A nanobody against a Pseudomonas cation transporter

The target sequence, from a Pseudomonas cation transporter and possibly just one domain of it, was: MNIQDLTKHVKDQAVRELDLISMEGGSYVLHAKLDGKSVPVEDSSGKTLHVASVEEARKVLSSVSDVKLFMTQAVAHDEMVGLDDVRAQSSRHEIPLRSSL

The starting binder, a nanobody of 119 residues, was: QVKLQESGGGLVQPGESLTLSCAVSVRIDDSDMLGWYRQAPGKQREMVASIDYGGGSYYLDSVKGRFTVSRDNTKNTVKLQMNSLKPEDTAIYYCNALLFSEDVVDTYWGQGTQVTVSS

Modelled complex:
């Protein structure tokens, strides 16, 4: 979905949670929870939205309100077998949708 | 556990093509994100291409127009078509999966496959 679709789904209360997913290489992707599924948010060109920071994500979401934002870290398993039981679980934490005005 | 298995790497000359393939050992749902990273000697691992379940793709600028990522959800595979290969494309290429399960996101890596483009 794009930002316009996202704004509409949030207004209709169909989307109530967003995930900012931390990727290796220092970028993030934005997903929306819709009907129990994690749906990627797209940029204006229809490609999966990639942002460089939480602040960039907040700027992209400037037209969106009344939704919870979560920071989600995925855990790598295959390269670090001795650490896999600690690192196999992602960490998901609510963060403010806005900093201060 | 989730296993990713790459194939298709090798030694090629500049301008040649390779197809990398990755088999994922579990069913892929419509929230999964699959892709390819590469790591050259002395560099950090970088994303080369990714594709979501709906077919939305992303490419590193230096490979855009030369590389194409695709997925077959019925066969649980992701492929990277690499055309017009250059010596700077020499790296270990890793398959990557982000799998969504409820409120958990897991990332999984393959062992890597060497791609060498002769100078």
């Amino acid at each position: 979905m794009n930002i316009q679709d996202l704004t509409k789904h949030v207004k209709d209360q169909a989307v109530r949670e967003l995930d900012l997913i931390s990727m290796e290489g220092g970028s993030y992707v934005l997903h929306a929870k819709l009907d129990g599924k994690s749906v990627p948010v797209e940029d204006s060109s229809g490609k999966t939205l990639h942002v460089a920071s939480v602040e960039e994500a907040r700027k992209v979401l400037s037209s969106v309100s009344d939704v919870k934002l979560f920071m989600t870290q995925a855990v790598a398993h295959d390269e670090m077998v001795g650490l896999d039981d600690v690192r196999a679980q992602s960490s998901r934490h609510e963060i403010p949708l806005r900093s201060s005005l | 556990q989730v296993k990713l298995q790459e194939s298709g790497g090798g030694l090629v000359q500049p301008g040649e093509s390779l197809t990398l393939s990755c088999a994922v050992s579990v069913r892929i749902d419509d929230s999964d994100m699959l892709g390819w990273y590469r790591q050259a000697p002395g560099k950090q691992r970088e994303m080369v291409a990714s594709i979501d379940y709906g077919g939305g793709s992303y490419y590193l600028d230096s490979v855009k127009g030369r590389f194409t990522v695709s997925r077959d959800n019925t066969k649980n595979t992701v492929k990277l078509q690499m055309n017009s290969l250059k010596p700077e494309d020499t790296a270990i290429y890793y398959c990557n999966a982000l799998l969504f399960s409820e409120d958990v996101v897991d990332t999984y890596w393959g062992q890597g496959t060497q791609v060498t483009v002769s100078s």

The site lay mainly on the target's strands and adjoining loops, with I21, M23 and V29 offering nonpolar surface among polar and charged neighbors. In the starting model, the binder's CDR3 reached from target H31 and K33 to V75 and H77, its CDR1 met K37 and S38, and its CDR2 met P40, T48 and H50. Framework residues Y37, R45 and W109 gathered around target E24. Residues are numbered sequentially along each chain, not by an antibody scheme.

All structures and effects described here came from computational prediction, not from measurement. Each variant was compared with its parent, the best design up to that point.

The mutation V105N, in CDR3, likely made the nanobody a much looser binder than its parent. The valine had rested against target T72 and A74, whereas the variant could not be placed reliably on the target. Asparagine is similar in size but needs hydrogen-bond partners, so the loss suggested that this spot called for a nonpolar side chain.

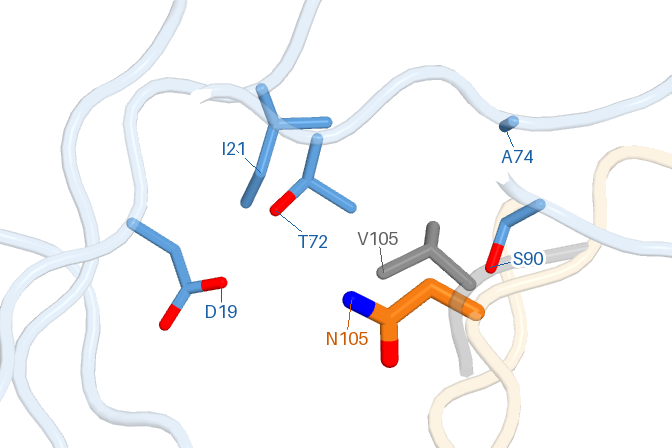
V105N is overlaid on the parent's pose near target I21, T72 and A74, with the old side chain gray, the new one orange and target residues blue. The close-ups each come from a single predicted structure, whose polar contacts are dashed; the description keeps to bonds found in a majority of the models.

The S57R variant, altered in CDR2, was predicted to be a far worse binder than the parent. The serine had only grazed target K47 and T48, yet with arginine no dependable binding mode emerged. A long, positive side chain near a target lysine may have been unwelcome, although so faint an original contact did little to explain so large an effect.

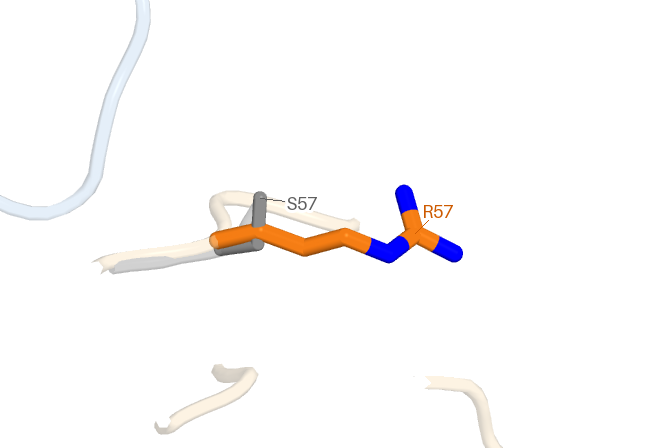
S57R is overlaid on the parent's pose, with no target residue near enough to be drawn.

When F100Y was introduced into CDR3, predicted binding weakened sharply. The phenylalanine had lain against target I21, H31 and S38, and the tyrosine variant had no trustworthy pose. Since tyrosine only adds a hydroxyl to the ring, the site may have lacked the room or the polar partner for that group.

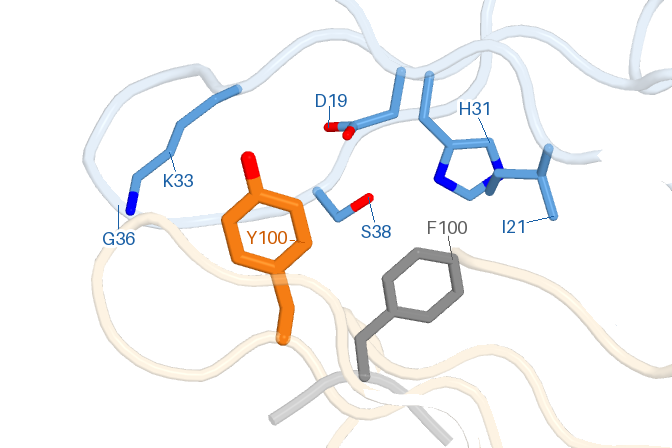
F100Y is shown with target residues including I21, H31, K33 and S38.

In CDR1, S31Y likely made the nanobody a tighter binder. The serine had touched target S38, while the tyrosine lay against V39 and P40. Aromatic rings sit well against proline, and this nonpolar contact plausibly contributed to the gain. CDR2 also engaged further, with new hydrogen bonds from D52 to the backbone of target T48 and from the backbone of S57 to target K47. Some contacts disappeared, including the salt bridge between binder D30 and target K37. The S31Y variant became the parent.

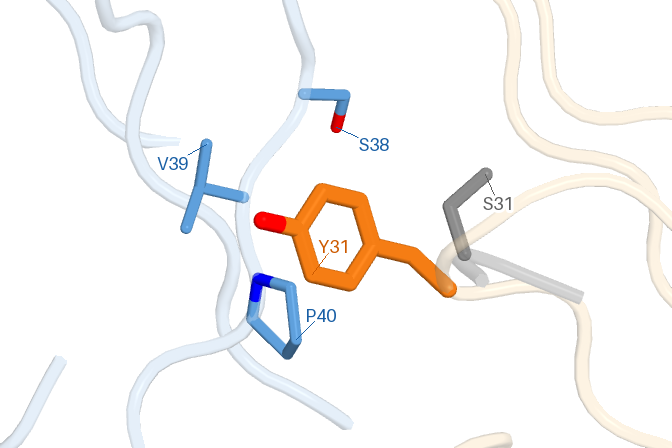
S31Y is shown beside target S38, V39 and P40, with the old binder overlaid on the new pose.

The Y108W variant, changed at the end of CDR3, was computed to be a much worse binder than this parent. Both the tyrosine and the tryptophan leaned on target H77. Elsewhere, binder D106 gained a hydrogen bond to H77, but D103 lost its salt bridge with target K33. The larger ring may have disturbed the seating of the loop, though the contacts did not clearly account for the size of the drop.

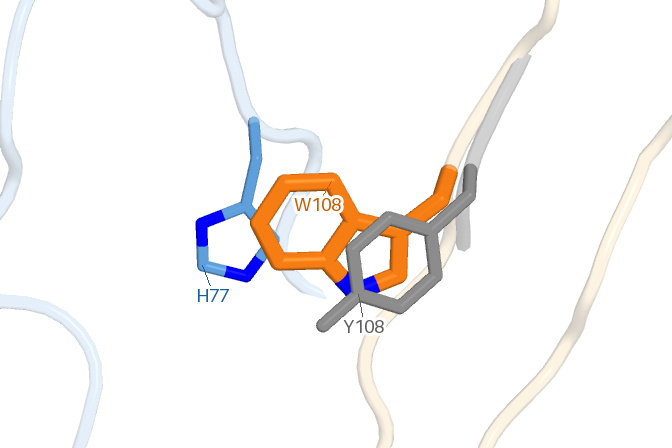
Y108W is shown next to target H77.

With F100T in the binder, modelled binding fell steeply. In the current parent, the phenylalanine covered target I21 and H31; with threonine, the position of the nanobody became uncertain. A short, branched side chain probably could not span the same surface.

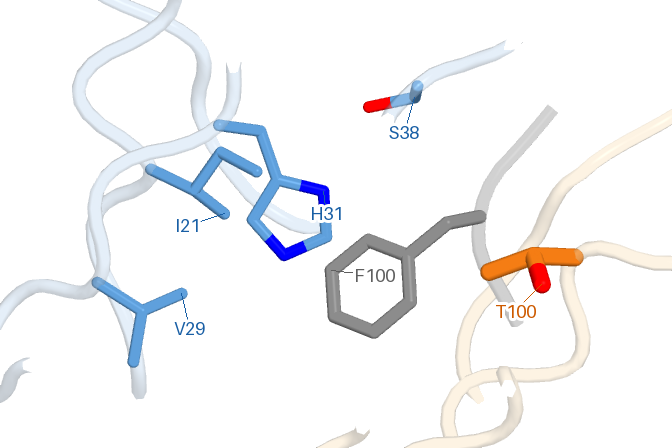
F100T is overlaid on the parent's pose among target I21, V29, H31 and S38.

F100Q likely made the nanobody a far looser binder than the parent. Again, no credible complex replaced the one in which the ring met target I21 and H31. Glutamine reaches farther than threonine, but its flexible chain and polar tip were presumably a poor substitute for a flat, nonpolar face.

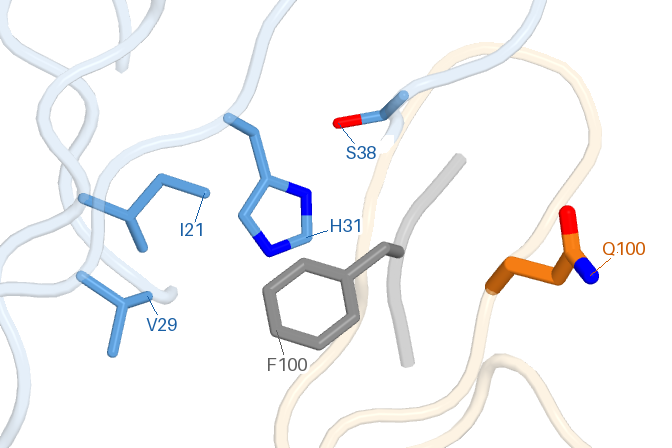
F100Q is overlaid on the parent's pose near target I21, V29, H31 and S38.

The Y58H variant, in CDR2, was predicted to be a worse binder than the parent. The tyrosine had stretched across target K47, T48 and H50 and hydrogen-bonded to the backbone of T48. Histidine kept contact only with H50, to which it formed a hydrogen bond. The nanobody moved on the target, binder D52 lost its hydrogen bonds to T48, and L98 parted from target M23. The smaller ring apparently could not support CDR2 as well along this target loop.

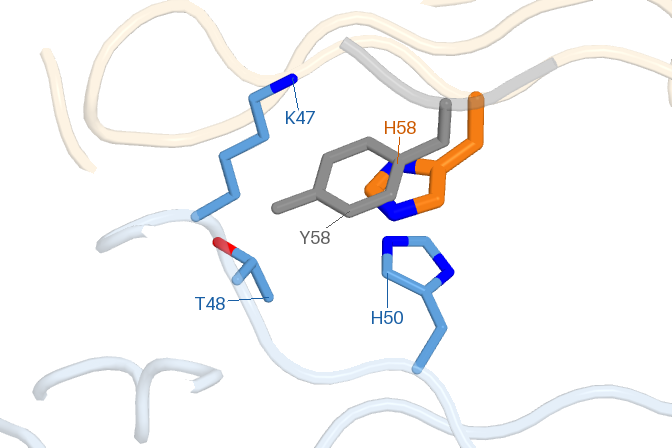
Y58H is shown with target K47, T48 and H50.

When F100N was introduced, predicted binding weakened greatly. The ring's contacts with target I21 and H31 gave way to a model with no settled orientation. Threonine, glutamine and asparagine had all removed the ring, and tyrosine had made it more polar, so together they suggested a need for both the shape and the nonpolar character of phenylalanine.

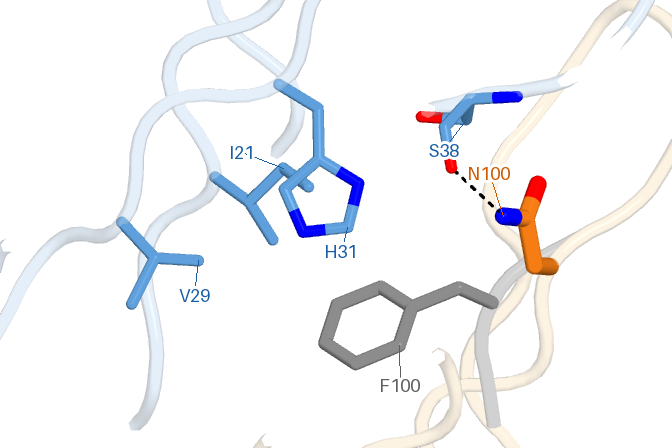
F100N is shown with target I21, V29, H31 and S38.

Y58E likely made the nanobody a much looser binder. Glutamate might have been expected to pair with target K47, but the variant yielded no reliable pose in place of the tyrosine's contacts with K47, T48 and H50. The order of tyrosine, then histidine, then glutamate suggested that a broad aromatic surface mattered more here than a complementary charge.

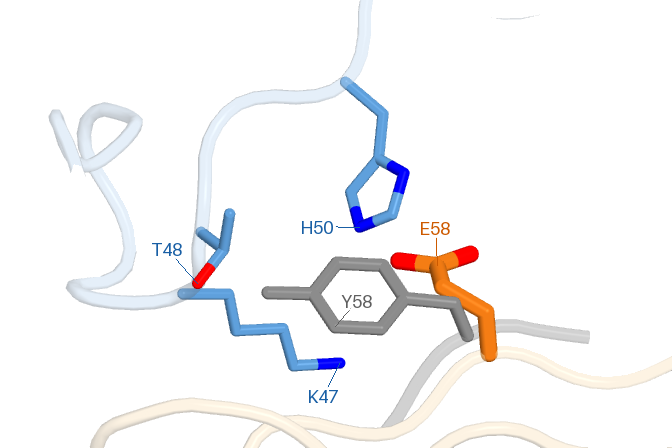
Y58E is shown with target K47, T48 and H50.

The S57Q variant was computed to be a worse binder than the parent. The serine's backbone had hydrogen-bonded to target K47, while the glutamine made no consistent contact, and its neighbor Y58 let go of target K47 and T48. Because glutamine is neutral, charge alone could not explain both results at this position. More likely, a small residue helped CDR2 lie close to the target.

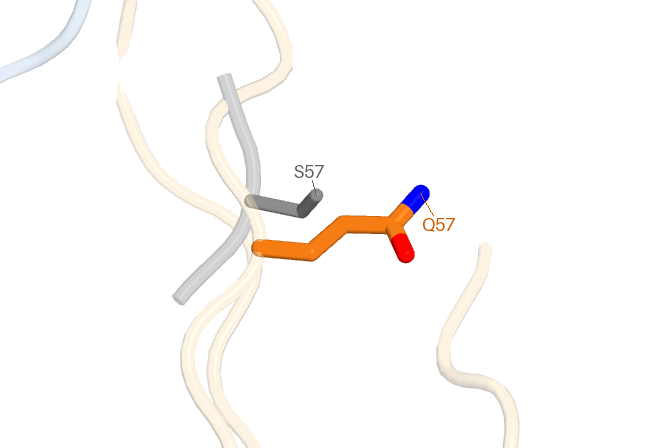
S57Q is shown with no target residue within drawing range.

With T107R introduced into CDR3, modelled binding weakened. The threonine had nestled against target A74 and A76, its backbone paired with that of V75. Arginine gave up the alanine contacts, extended the backbone pairing to H77 and formed a salt bridge with target E24. However, hydrogen bonds were lost from binder Y37 to the backbone of E24, from D52 to the backbone of T48, and from S57 to K47. The new salt bridge seemingly did not repay the disturbance of fitting in a long side chain.

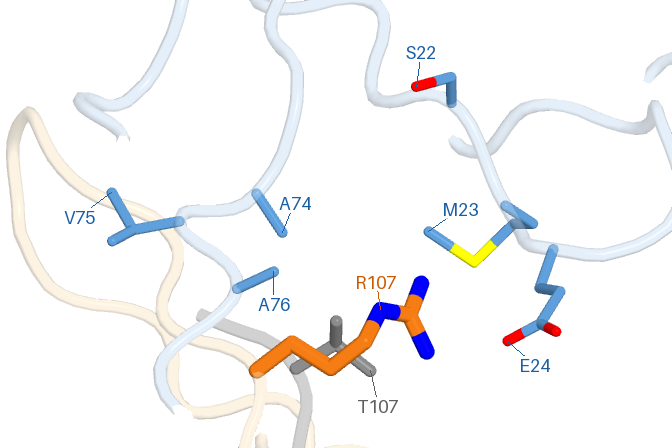
T107R is shown with target residues including E24, A74, V75 and A76.

T107N likely made the nanobody a looser binder than the parent. Like arginine, asparagine paired through its backbone with target V75 and H77 and lost the threonine's contacts with A74 and A76. The pose changed, and the same hydrogen bonds from binder Y37, D52 and S57 were lost. Even a modest amide may have been too bulky or too polar beside this strand.

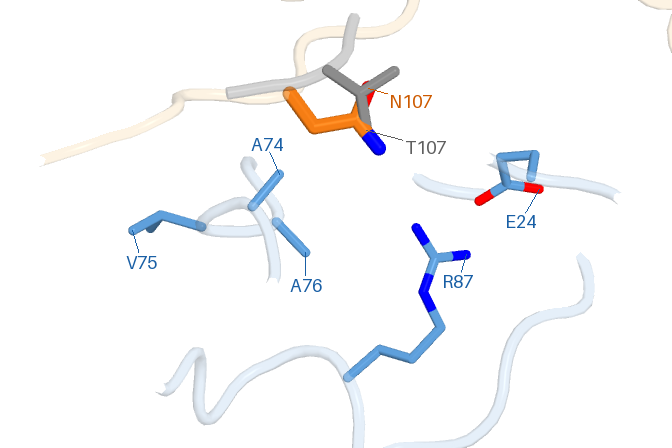
T107N is shown with target E24, A74, V75, A76 and R87.

The T107A variant was predicted to be a better binder than the parent. Alanine also traded the contacts with target A74 and A76 for backbone pairing with V75 and H77, so that pairing alone did not explain the gain. Unlike arginine and asparagine, it preserved the hydrogen bonds from binder Y37, D52 and S57. Binder Y53 met target P40 and hydrogen-bonded to E42, while D106 exchanged a salt bridge with target R87 for a hydrogen bond to H77. A methyl group probably let the backbones meet without displacing the rest of the nanobody. The S31Y/T107A variant became the parent.

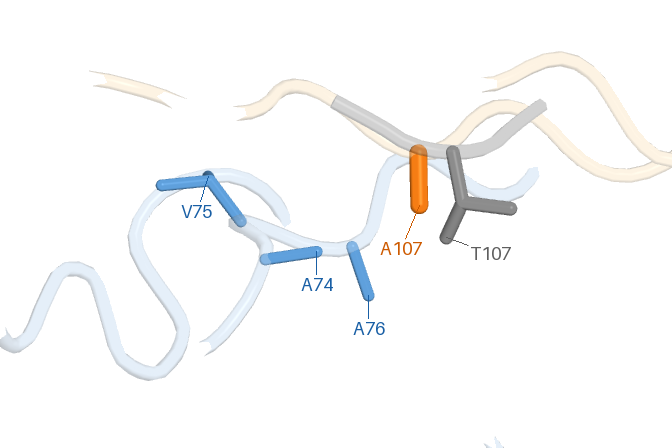
T107A is shown alongside target A74, V75 and A76.

When Y31S restored the original CDR1 residue in this parent, predicted binding weakened. The tyrosine's contact with target V39 and P40 was replaced by a serine that merely brushed H31 and S38, and binder Y53 lost its hold on P40 and E42. The reversal indicated that the ring still contributed alongside A107, perhaps partly by steadying Y53.

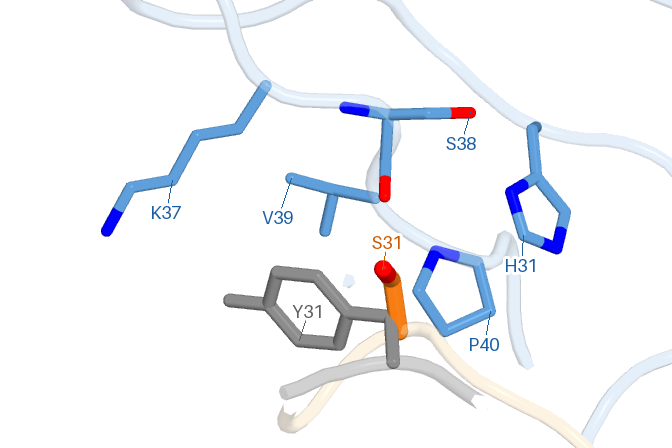
Y31S is shown with target residues including H31, S38, V39 and P40.

M33L, also in CDR1, likely made the nanobody a tighter binder. The methionine had been in marginal contact with target M23, V29, T48 and H50, and the leucine only skimmed M23 and V29. No new interaction appeared, while binder Y37 lost its hydrogen bond to the backbone of target E24 and E102 lost its packing against K33. The contacts therefore did not explain the gain, though a less flexible nonpolar side chain may have suited the space. The mutation was kept.

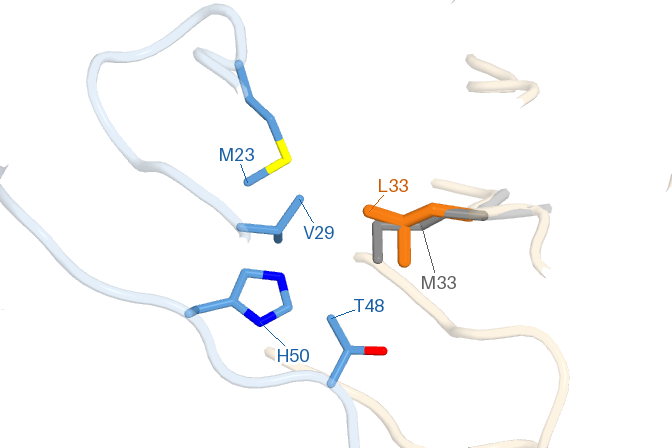
M33L is shown with target M23, V29, T48 and H50.

The best design overall carried S31Y/M33L/T107A. It had a confidently modelled interface and was predicted to bind far better than the starting nanobody. Its sequence was: QVKLQESGGGLVQPGESLTLSCAVSVRIDDYDLLGWYRQAPGKQREMVASIDYGGGSYYLDSVKGRFTVSRDNTKNTVKLQMNSLKPEDTAIYYCNALLFSEDVVDAYWGQGTQVTVSS

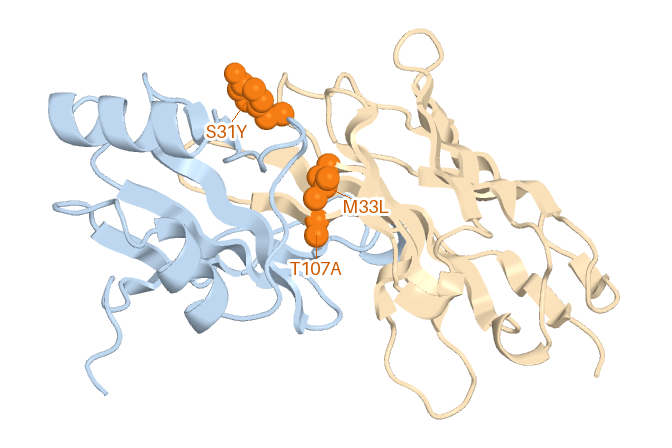
The final complex is shown with the target pale blue, the binder pale orange and the side chains changed from the start as orange spheres.

For this target, the predictions favored well-fitted rings at several binder positions: phenylalanine at 100 against target I21 and H31, and tyrosine at 31 against V39 and P40, at 58 against H50 and at 108 against H77. They favored valine at 105, leucine at 33, and small residues where the binder's backbone met the target, namely serine at 57 and alanine at 107. The final model also held salt bridges from binder R45 to target E24 and from D103 to K33, and hydrogen bonds from D52 to T48 and from Y53 to E42, although these binder positions were never varied.

The predictions disfavored polar replacements at 100 and 105, even as conservative as tyrosine for phenylalanine, along with a larger ring at 108, histidine or glutamate at 58, and longer side chains at 57 and 107. A new hydrogen bond or salt bridge was not enough when it came at the expense of the surrounding fit.